Substitutions in a minibinder against a bacterial molybdenum cofactor biosynthesis protein

The surface covered by the binder lay on a bacterial molybdenum cofactor biosynthesis protein. It ran across several strands, their neighbouring loops and a small part of a helix, and mixed charged, polar and hydrophobic side chains. All structures and binding effects described here were computed, not measured.

Target sequence: MAKVTGIARREKLRGEIETIDSVYIDEKTGLAGDIRGTALNRQVTLLSQNSWNDVCHELNAQIPWTYRRANILIENIDFLHRSGYEIQVGEVILEVTRETDPCPRMDEQFDGLTEALMSNWRGGVCCNVKKGGDVKLGSIVKILV

Starting binder sequence: QMPKYWLFLEKSSKSEPFYTKEEAIRAALERGYDRFQVDAPDDDDEAKAELFDANGRVVQVYR

The predicted pose of the binder on its target:
């Protein structure tokens, strides 16, 4: 089953990434403590562990998933390559709005990373928060179609 | 090159990609949208989305 295996946030643009075991997600302010949580249509970003593994394999490297700077890492999930559908993450309901736009800054951390993430929505998805709640490591994830 | 501007009709999470902001705005106005949002390319220092009215004027900016 799909489940949460990582949670990360950043208090400031270009600030250090903090990984945490649990967090509250709010409909207006997104993931608690995250600088981007109020950004409509991209309040929370989700990354597939499967996709991240494919990127690491392509680059022949072991790269920390936080280099992507997503909020929630999920194992055993393949995101649909479209917008407008919902994903349940523990108590939280998220609505997918678009694929992420990988930032060239990631190449500063590992050469070739930005380009590798552009294929097949491997960079993850942006979401709006439809219903807030608590999320923790091990929270069950379901695509709601 | 991939499109980096995303058009959203207000009250919809469905998006449509465009190569430029002007193309997204023009498409929304030609379709008669009363209110629509265009997301700009993500920039770690400044990312924004803009909500437009039926005349193509910005009515809200999101960071």
């Amino acid at each position: 089953m799909a489940k949460v295996t990582g949670i990360a946030r950043r208090e400031k643009l270009r600030g250090e990434i903090e990984t945490i075991d649990s967090v509250y997600i709010d409909e207006k302010t997104g993931l608690a403590g995250d600088i981007r949580g109020t950004a409509l249509n991209r309040q929370v970003t989700l990354l597939s562990q499967n996709s991240w593994n494919d990127v690491c394999h392509e680059l022949n490297a072991q790269i920390p998933w936080t280099y992507r700077r997503a909020n929630i890492l999920i194992e055993n999930i393949d995101f649909l390559h479209r917008s407008g559908y919902e994903i349940q993450v523990g108590e939280v309901i998220l609505e997918v709005t678009r694929e992420t736009d990988p930032c060239p800054r990631m190449d500063e951390q590992f050469d070739g990373l930005t380009e590798a993430l552009m294929s097949n929505w491997r960079g993850g998805v942006c979401c709006n928060v439809k219903k807030g709640g608590d999320v923790k490591l091990g929270s069950i994830v379901k695509i709601l179609v | 090159q991939m499109p980096k501007y995303w058009l959203f009709l207000e009250k919809s999470s469905k998006s449509e990609p465009f190569y430029t902001k002007e193309e997204a705005i023009r498409a929304a106005l030609e379709r008669g949208y009363d209110r629509f949002q265009v997301d700009a390319p993500d920039d770690d220092d400044e990312a924004k989305a803009e909500l437009f009215d039926a005349n193509g004027r910005v009515v809200q900016v999101y960071r």

The 63-residue starting minibinder had no reliable pose on the target, so none of its residues had assignable contacts. Each variant was made from, and compared with, the best design so far, called the template. All substitutions were in the binder.

(1) K14→R and E46→G altered two loop residues with no known partners. Predicted binding was essentially unchanged, and the starting design remained the template. R14 grazed target S83 and G84, while G46 lay at the fringe of target L13, R36 and R42, contacts perhaps too marginal to matter.

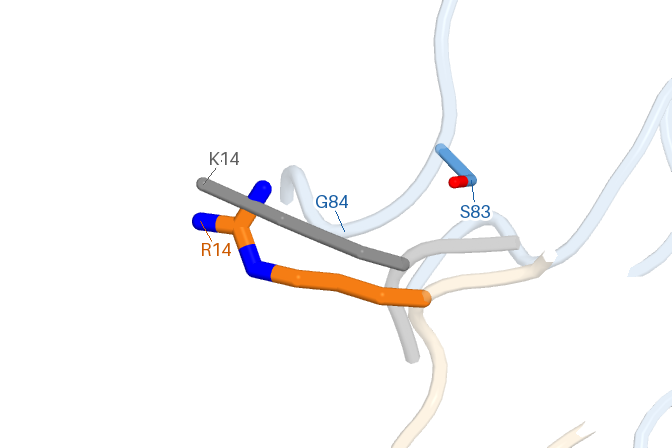
K14→R beside target S83 and G84, with the old side chain in gray, the new one in orange and target residues in blue. The close-ups each come from a single predicted structure, whose polar contacts are dashed; some don't hold up in repeat predictions, and the text doesn't count them.

(2) K4→I in strand 1, S13→K in a loop and A49→F in strand 4 were combined. Predicted affinity decreased, and the set was dropped. No dependable pose emerged to explain the loss.

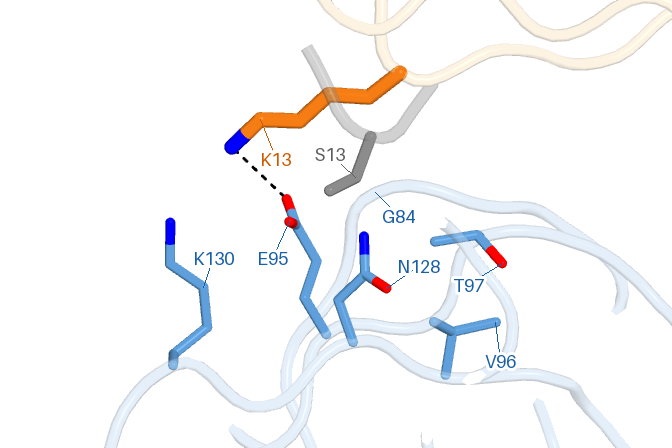
S13→K near target E95, T97 and N128.

(3) Q37→E added a negative charge to strand 3, and Y62→F removed a hydroxyl from strand 5. The pair was predicted to be harmless but brought no gain and was not kept. The binder's placement stayed uncertain.

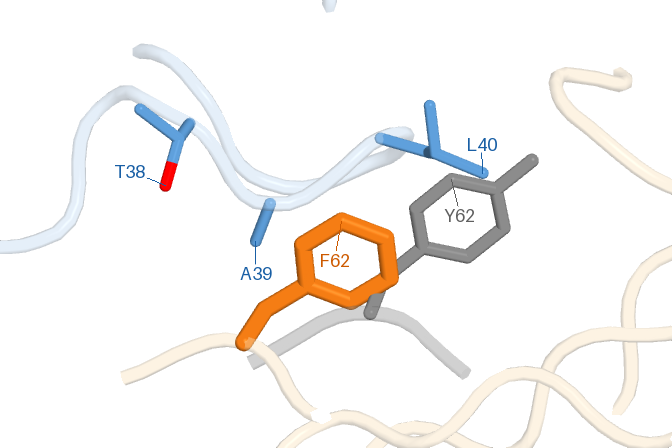
Y62→F near target T38, A39 and L40.

(4) F8→L and R63→L put leucine in place of a ring in strand 1 and of the C-terminal arginine. The modelled interaction got weaker, so the template stood. Without a trustworthy pose, the cause could not be traced.

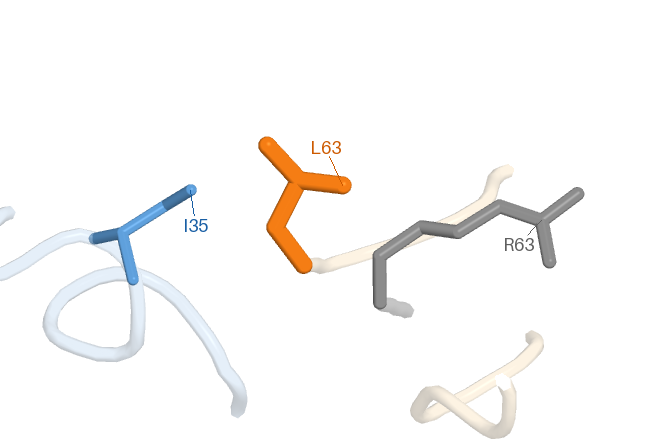
R63→L beside target I35.

(5) In the loops, S13→L replaced a small polar side chain with a hydrophobic one, and D44→Q removed a negative charge. Predicted binding was reduced, and neither was retained. The contacts again could not be resolved.

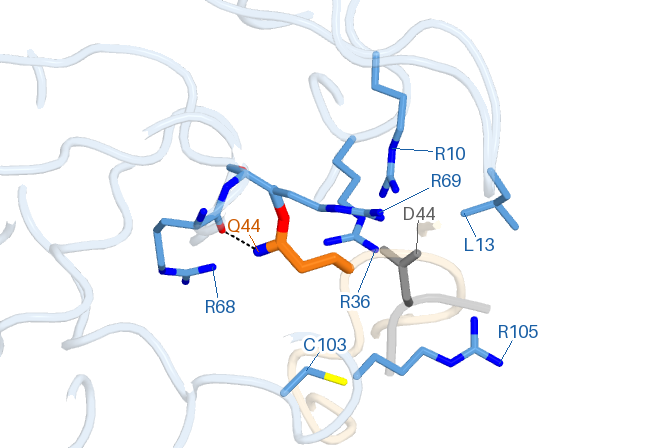
D44→Q among target residues including R36, R69 and R105.

(6) K4→Y and F8→D in strand 1 accompanied the loop substitution A47→L. The combination was predicted to be harmful and was discarded. Aspartate generally suits strands poorly, but no reliable complex was available to support that explanation.

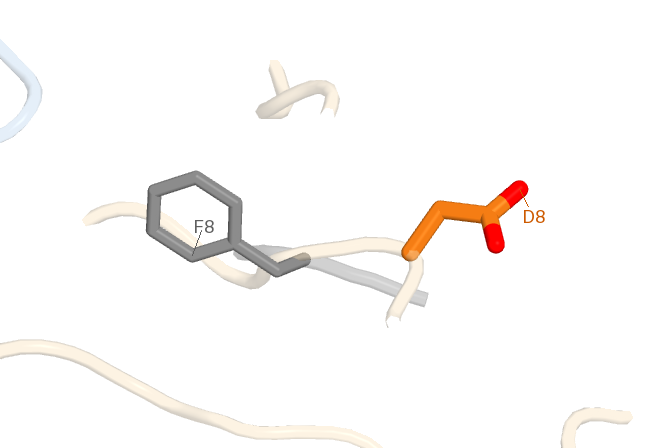
F8→D, with the old binder laid onto the new pose and no target residue near enough to draw.

(7) W6→E replaced a large ring in strand 1, S15→P constrained a loop, and D39→E lengthened an acid in strand 3. Predicted affinity fell, leaving the template as it was. The pose was too uncertain to suggest a reason.

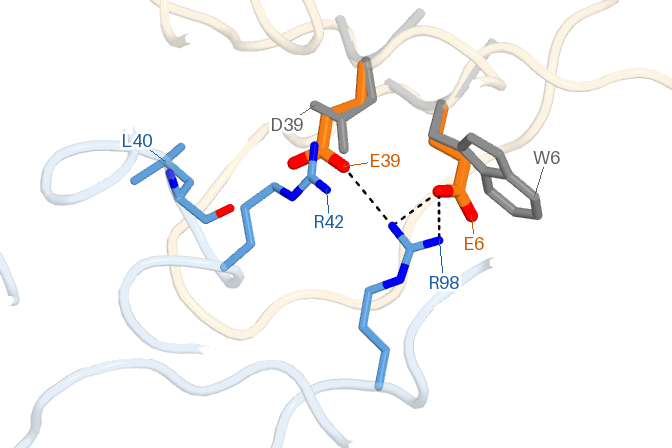
D39→E and W6→E near target L40, R42 and R98, with the old binder laid onto the new pose.

(8) F8→Q in strand 1 came with D44→E in a loop and A49→G in strand 4. The modelled interaction weakened, and the variant was set aside. No contacts could be assigned, although glycine may have loosened the strand.

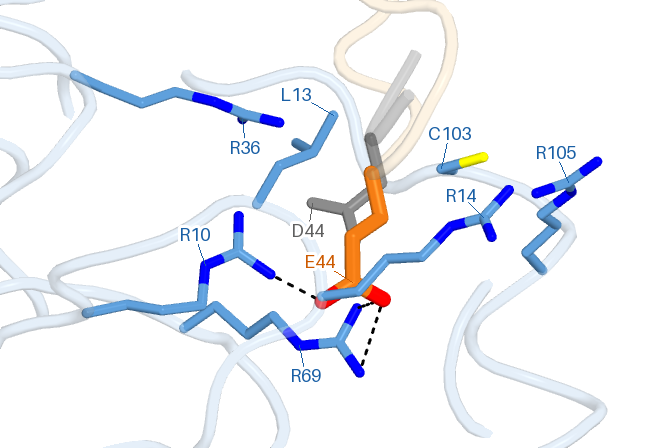
D44→E among target residues including R10, R36 and R105.

(9) The loop substitutions K14→Y and D45→E were joined by Y62→M in strand 5. Together they reduced predicted binding, and the starting design stayed in place. The binder had no settled position from which to infer a cause.

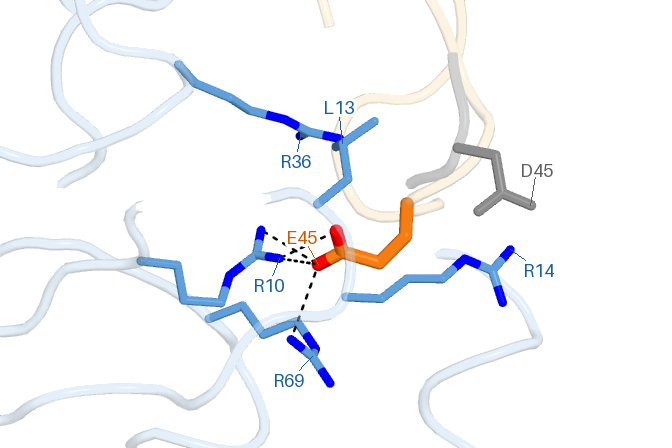
D45→E near target L13, R14 and R36.

(10) K14→R and E46→G returned, now with Q37→R in strand 3, all at positions without assigned contacts. Predicted binding improved greatly, and this variant became the template. R37 rested against target L40, whereas R14 only brushed target S83 and G84, and G46 scarcely reached target R42. Variant 1 differed only in lacking Q37→R, so the gain was attributable to that substitution, at least alongside the other two. The long aliphatic stem of arginine probably provided a suitable surface for the leucine.

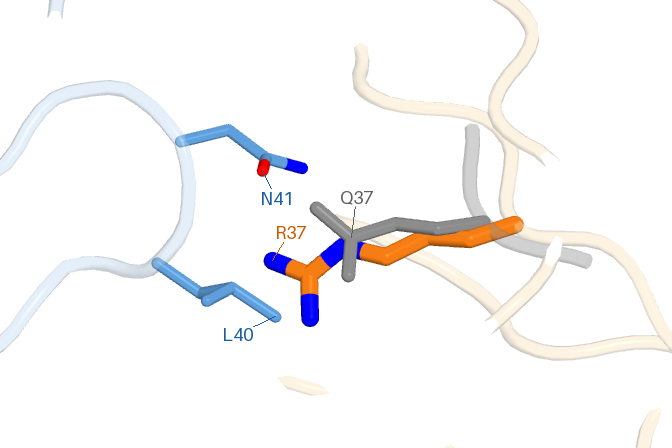
Q37→R beside target L40 and N41.

(11) W6→E and F8→L replaced two rings in strand 1. W6 had lain against target R98, and F8 against target N41 and T97. Predicted affinity decreased sharply, and variant 10 remained the template. The binder no longer had a reliable pose, suggesting that one or both rings helped to seat it and that a negative charge offered to target R98 could not compensate.

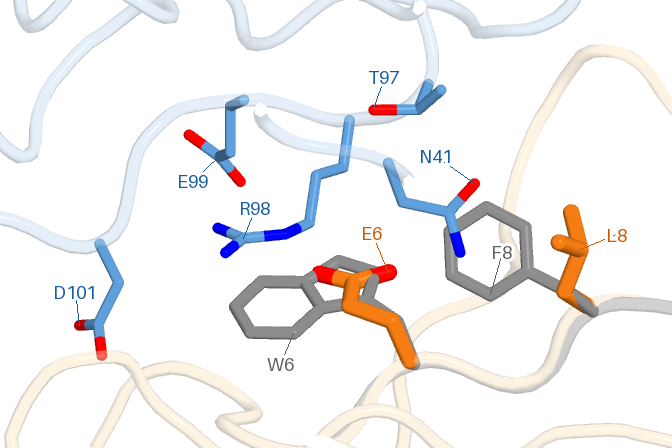
F8→L and W6→E near target N41, T97 and R98, with the variant laid onto the template's pose.

(12) K4→R in strand 1 was paired with D45→E in a loop. K4 had packed against target D101 and formed a salt bridge with it, and D45 had leaned on target L13. The modelled interaction got stronger, and both substitutions were carried forward. R4 kept the salt bridge, while E45 had no consistent partner. Elsewhere, binder M2 gained packing with target P102, binder D44 lost its packing with target R105, and binder D42 and D43 came close to the similarly charged target D101. These mixed changes did not clearly explain the gain.

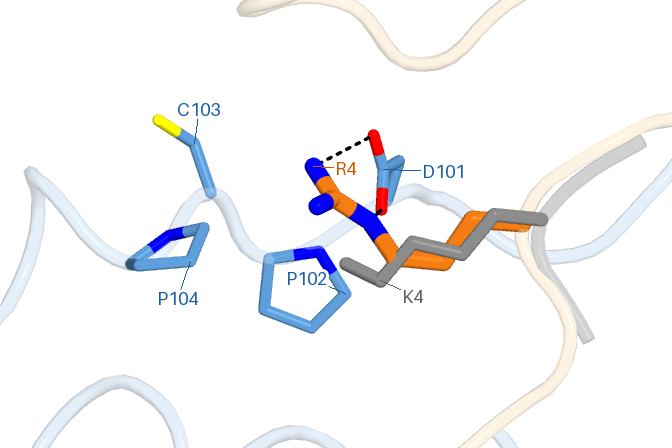
K4→R beside target D101, P102, C103 and P104.

(13) M2→K changed a loop residue that had nestled against target E99, P102 and M118, and L9→Q changed a strand 1 residue with no persistent target contact. The pair was predicted to be helpful and entered the template. K2 formed a salt bridge with target E99 and a hydrogen bond to the backbone of target M118, against which it still packed. Q9 remained unengaged. Lysine plausibly suited this patch by combining a hydrocarbon stem with a charged tip, although an effect of Q9 on the fold could not be excluded.

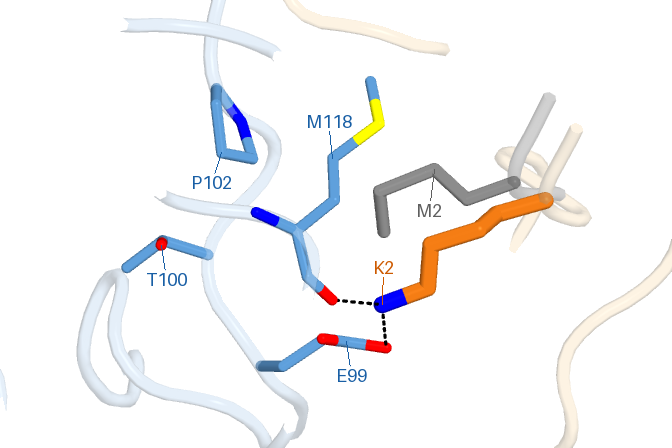
M2→K beside target E99, P102 and M118.

(14) S13→N in a loop was combined with K48→E in strand 4. S13 had hydrogen-bonded to target E95 and N128 and packed against E95, while K48 had only skimmed target R42. Predicted binding was greatly reduced, and variant 13 stayed the template. Yet N13 preserved the serine's contacts and added packing with target T97, E48 packed and formed a salt bridge with target R42, and binder D39 gained a salt bridge with target R98. These apparently favorable contacts did not account for the loss, and neither substitution could be singled out.

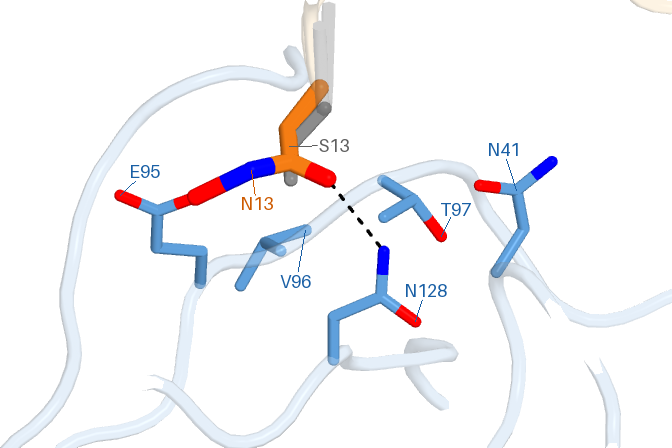
S13→N near target E95, T97 and N128.

(15) R14→Q replaced the loop arginine at the edge of target S83 and G84, and R37→K replaced the strand 3 arginine lying on target L40. Predicted affinity decreased, so both arginines were kept. Q14 remained peripheral, and K37 packed against target L40 while hydrogen-bonding to its backbone. Binder D39 traded a hydrogen bond with target N41 for a salt bridge with target R98, and binder W6 shifted its packing from target E99 to D101. Lysine may have supported the arrangement around D39 less well, but its effect was not separated from that of R14→Q.

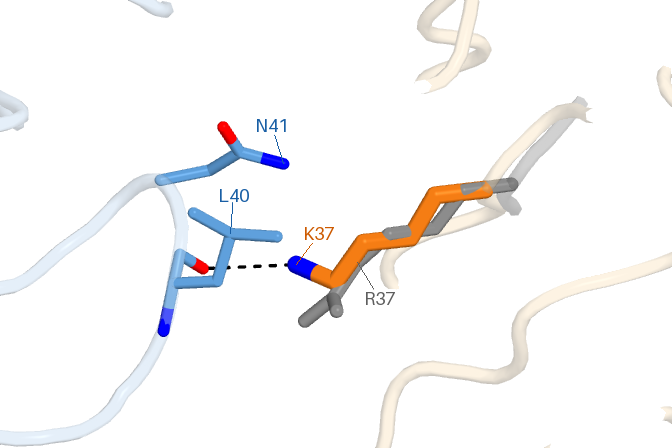
R37→K beside target L40 and N41.

(16) P41→G, D42→S and D43→T changed consecutive loop residues. P41 had grazed target D101. D42 had formed salt bridges with target R42 and R98 and used its backbone to hydrogen-bond to target D101, while D43 had rested on target P104. Both aspartates had also sat near the negative charge of D101. The modelled interaction got stronger, and the variant became the template. S42 kept the backbone hydrogen bond, added another to the backbone of target D101 and packed against target C103. G41 stayed marginal, T43 had no lasting contact, and binder W6 moved from target E99 to D101. Relief of charge repulsion and the serine's new contacts may together have outweighed the lost salt bridges.

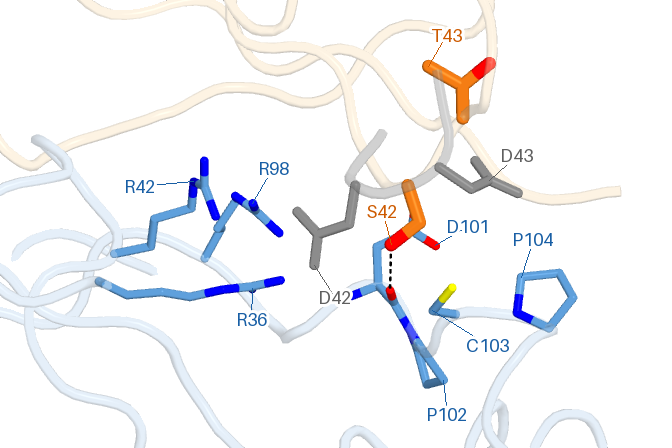
D42→S and D43→T near target R42, R98, D101, C103 and P104.

Variant 16 was the best design overall, with a confidently modelled interface and predicted binding far above that of the start. It carried M2→K, K4→R, L9→Q, K14→R, Q37→R, P41→G, D42→S, D43→T, D45→E and E46→G.

Final binder sequence: QKPRYWLFQEKSSRSEPFYTKEEAIRAALERGYDRFRVDAGSTDEGAKAELFDANGRVVQVYR

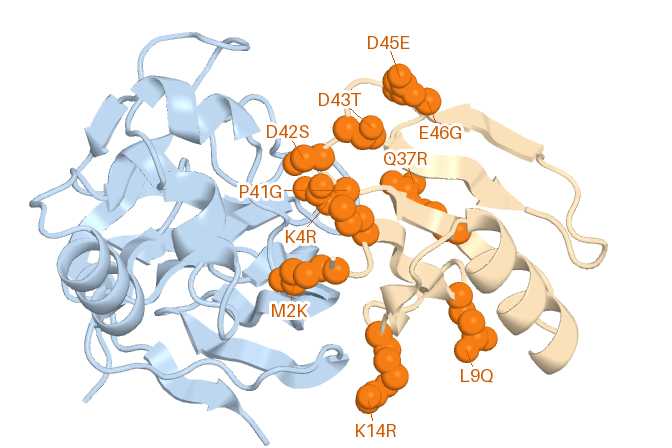
The whole final complex, with the target in pale blue, the binder in pale orange and side chains that differ from the start as orange spheres.

Against this target, the predictions most clearly favored arginine at binder position 37, lying on target L40. They also favored designs with positive side chains at positions 2 and 4, facing target E99 and D101, and aromatic rings at positions 6 and 8, covering target R98, D101, N41 and T97. Short polar binder residues supplied hydrogen bonds: S13 to target E95 and N128, S15 to target S83 and T97, D39 to target N41, and S42 to target D101. Apart from position 37, these preferences rested on grouped substitutions or on modelled contacts alone.

The predictions disfavored losing both rings, replacing R14 and R37 together, and combining S13→N with K48→E, even though K48 sat near the like charge of target R42. Acidic residues crowding target D101 also appeared best avoided. Added salt bridges were no guarantee of higher predicted affinity.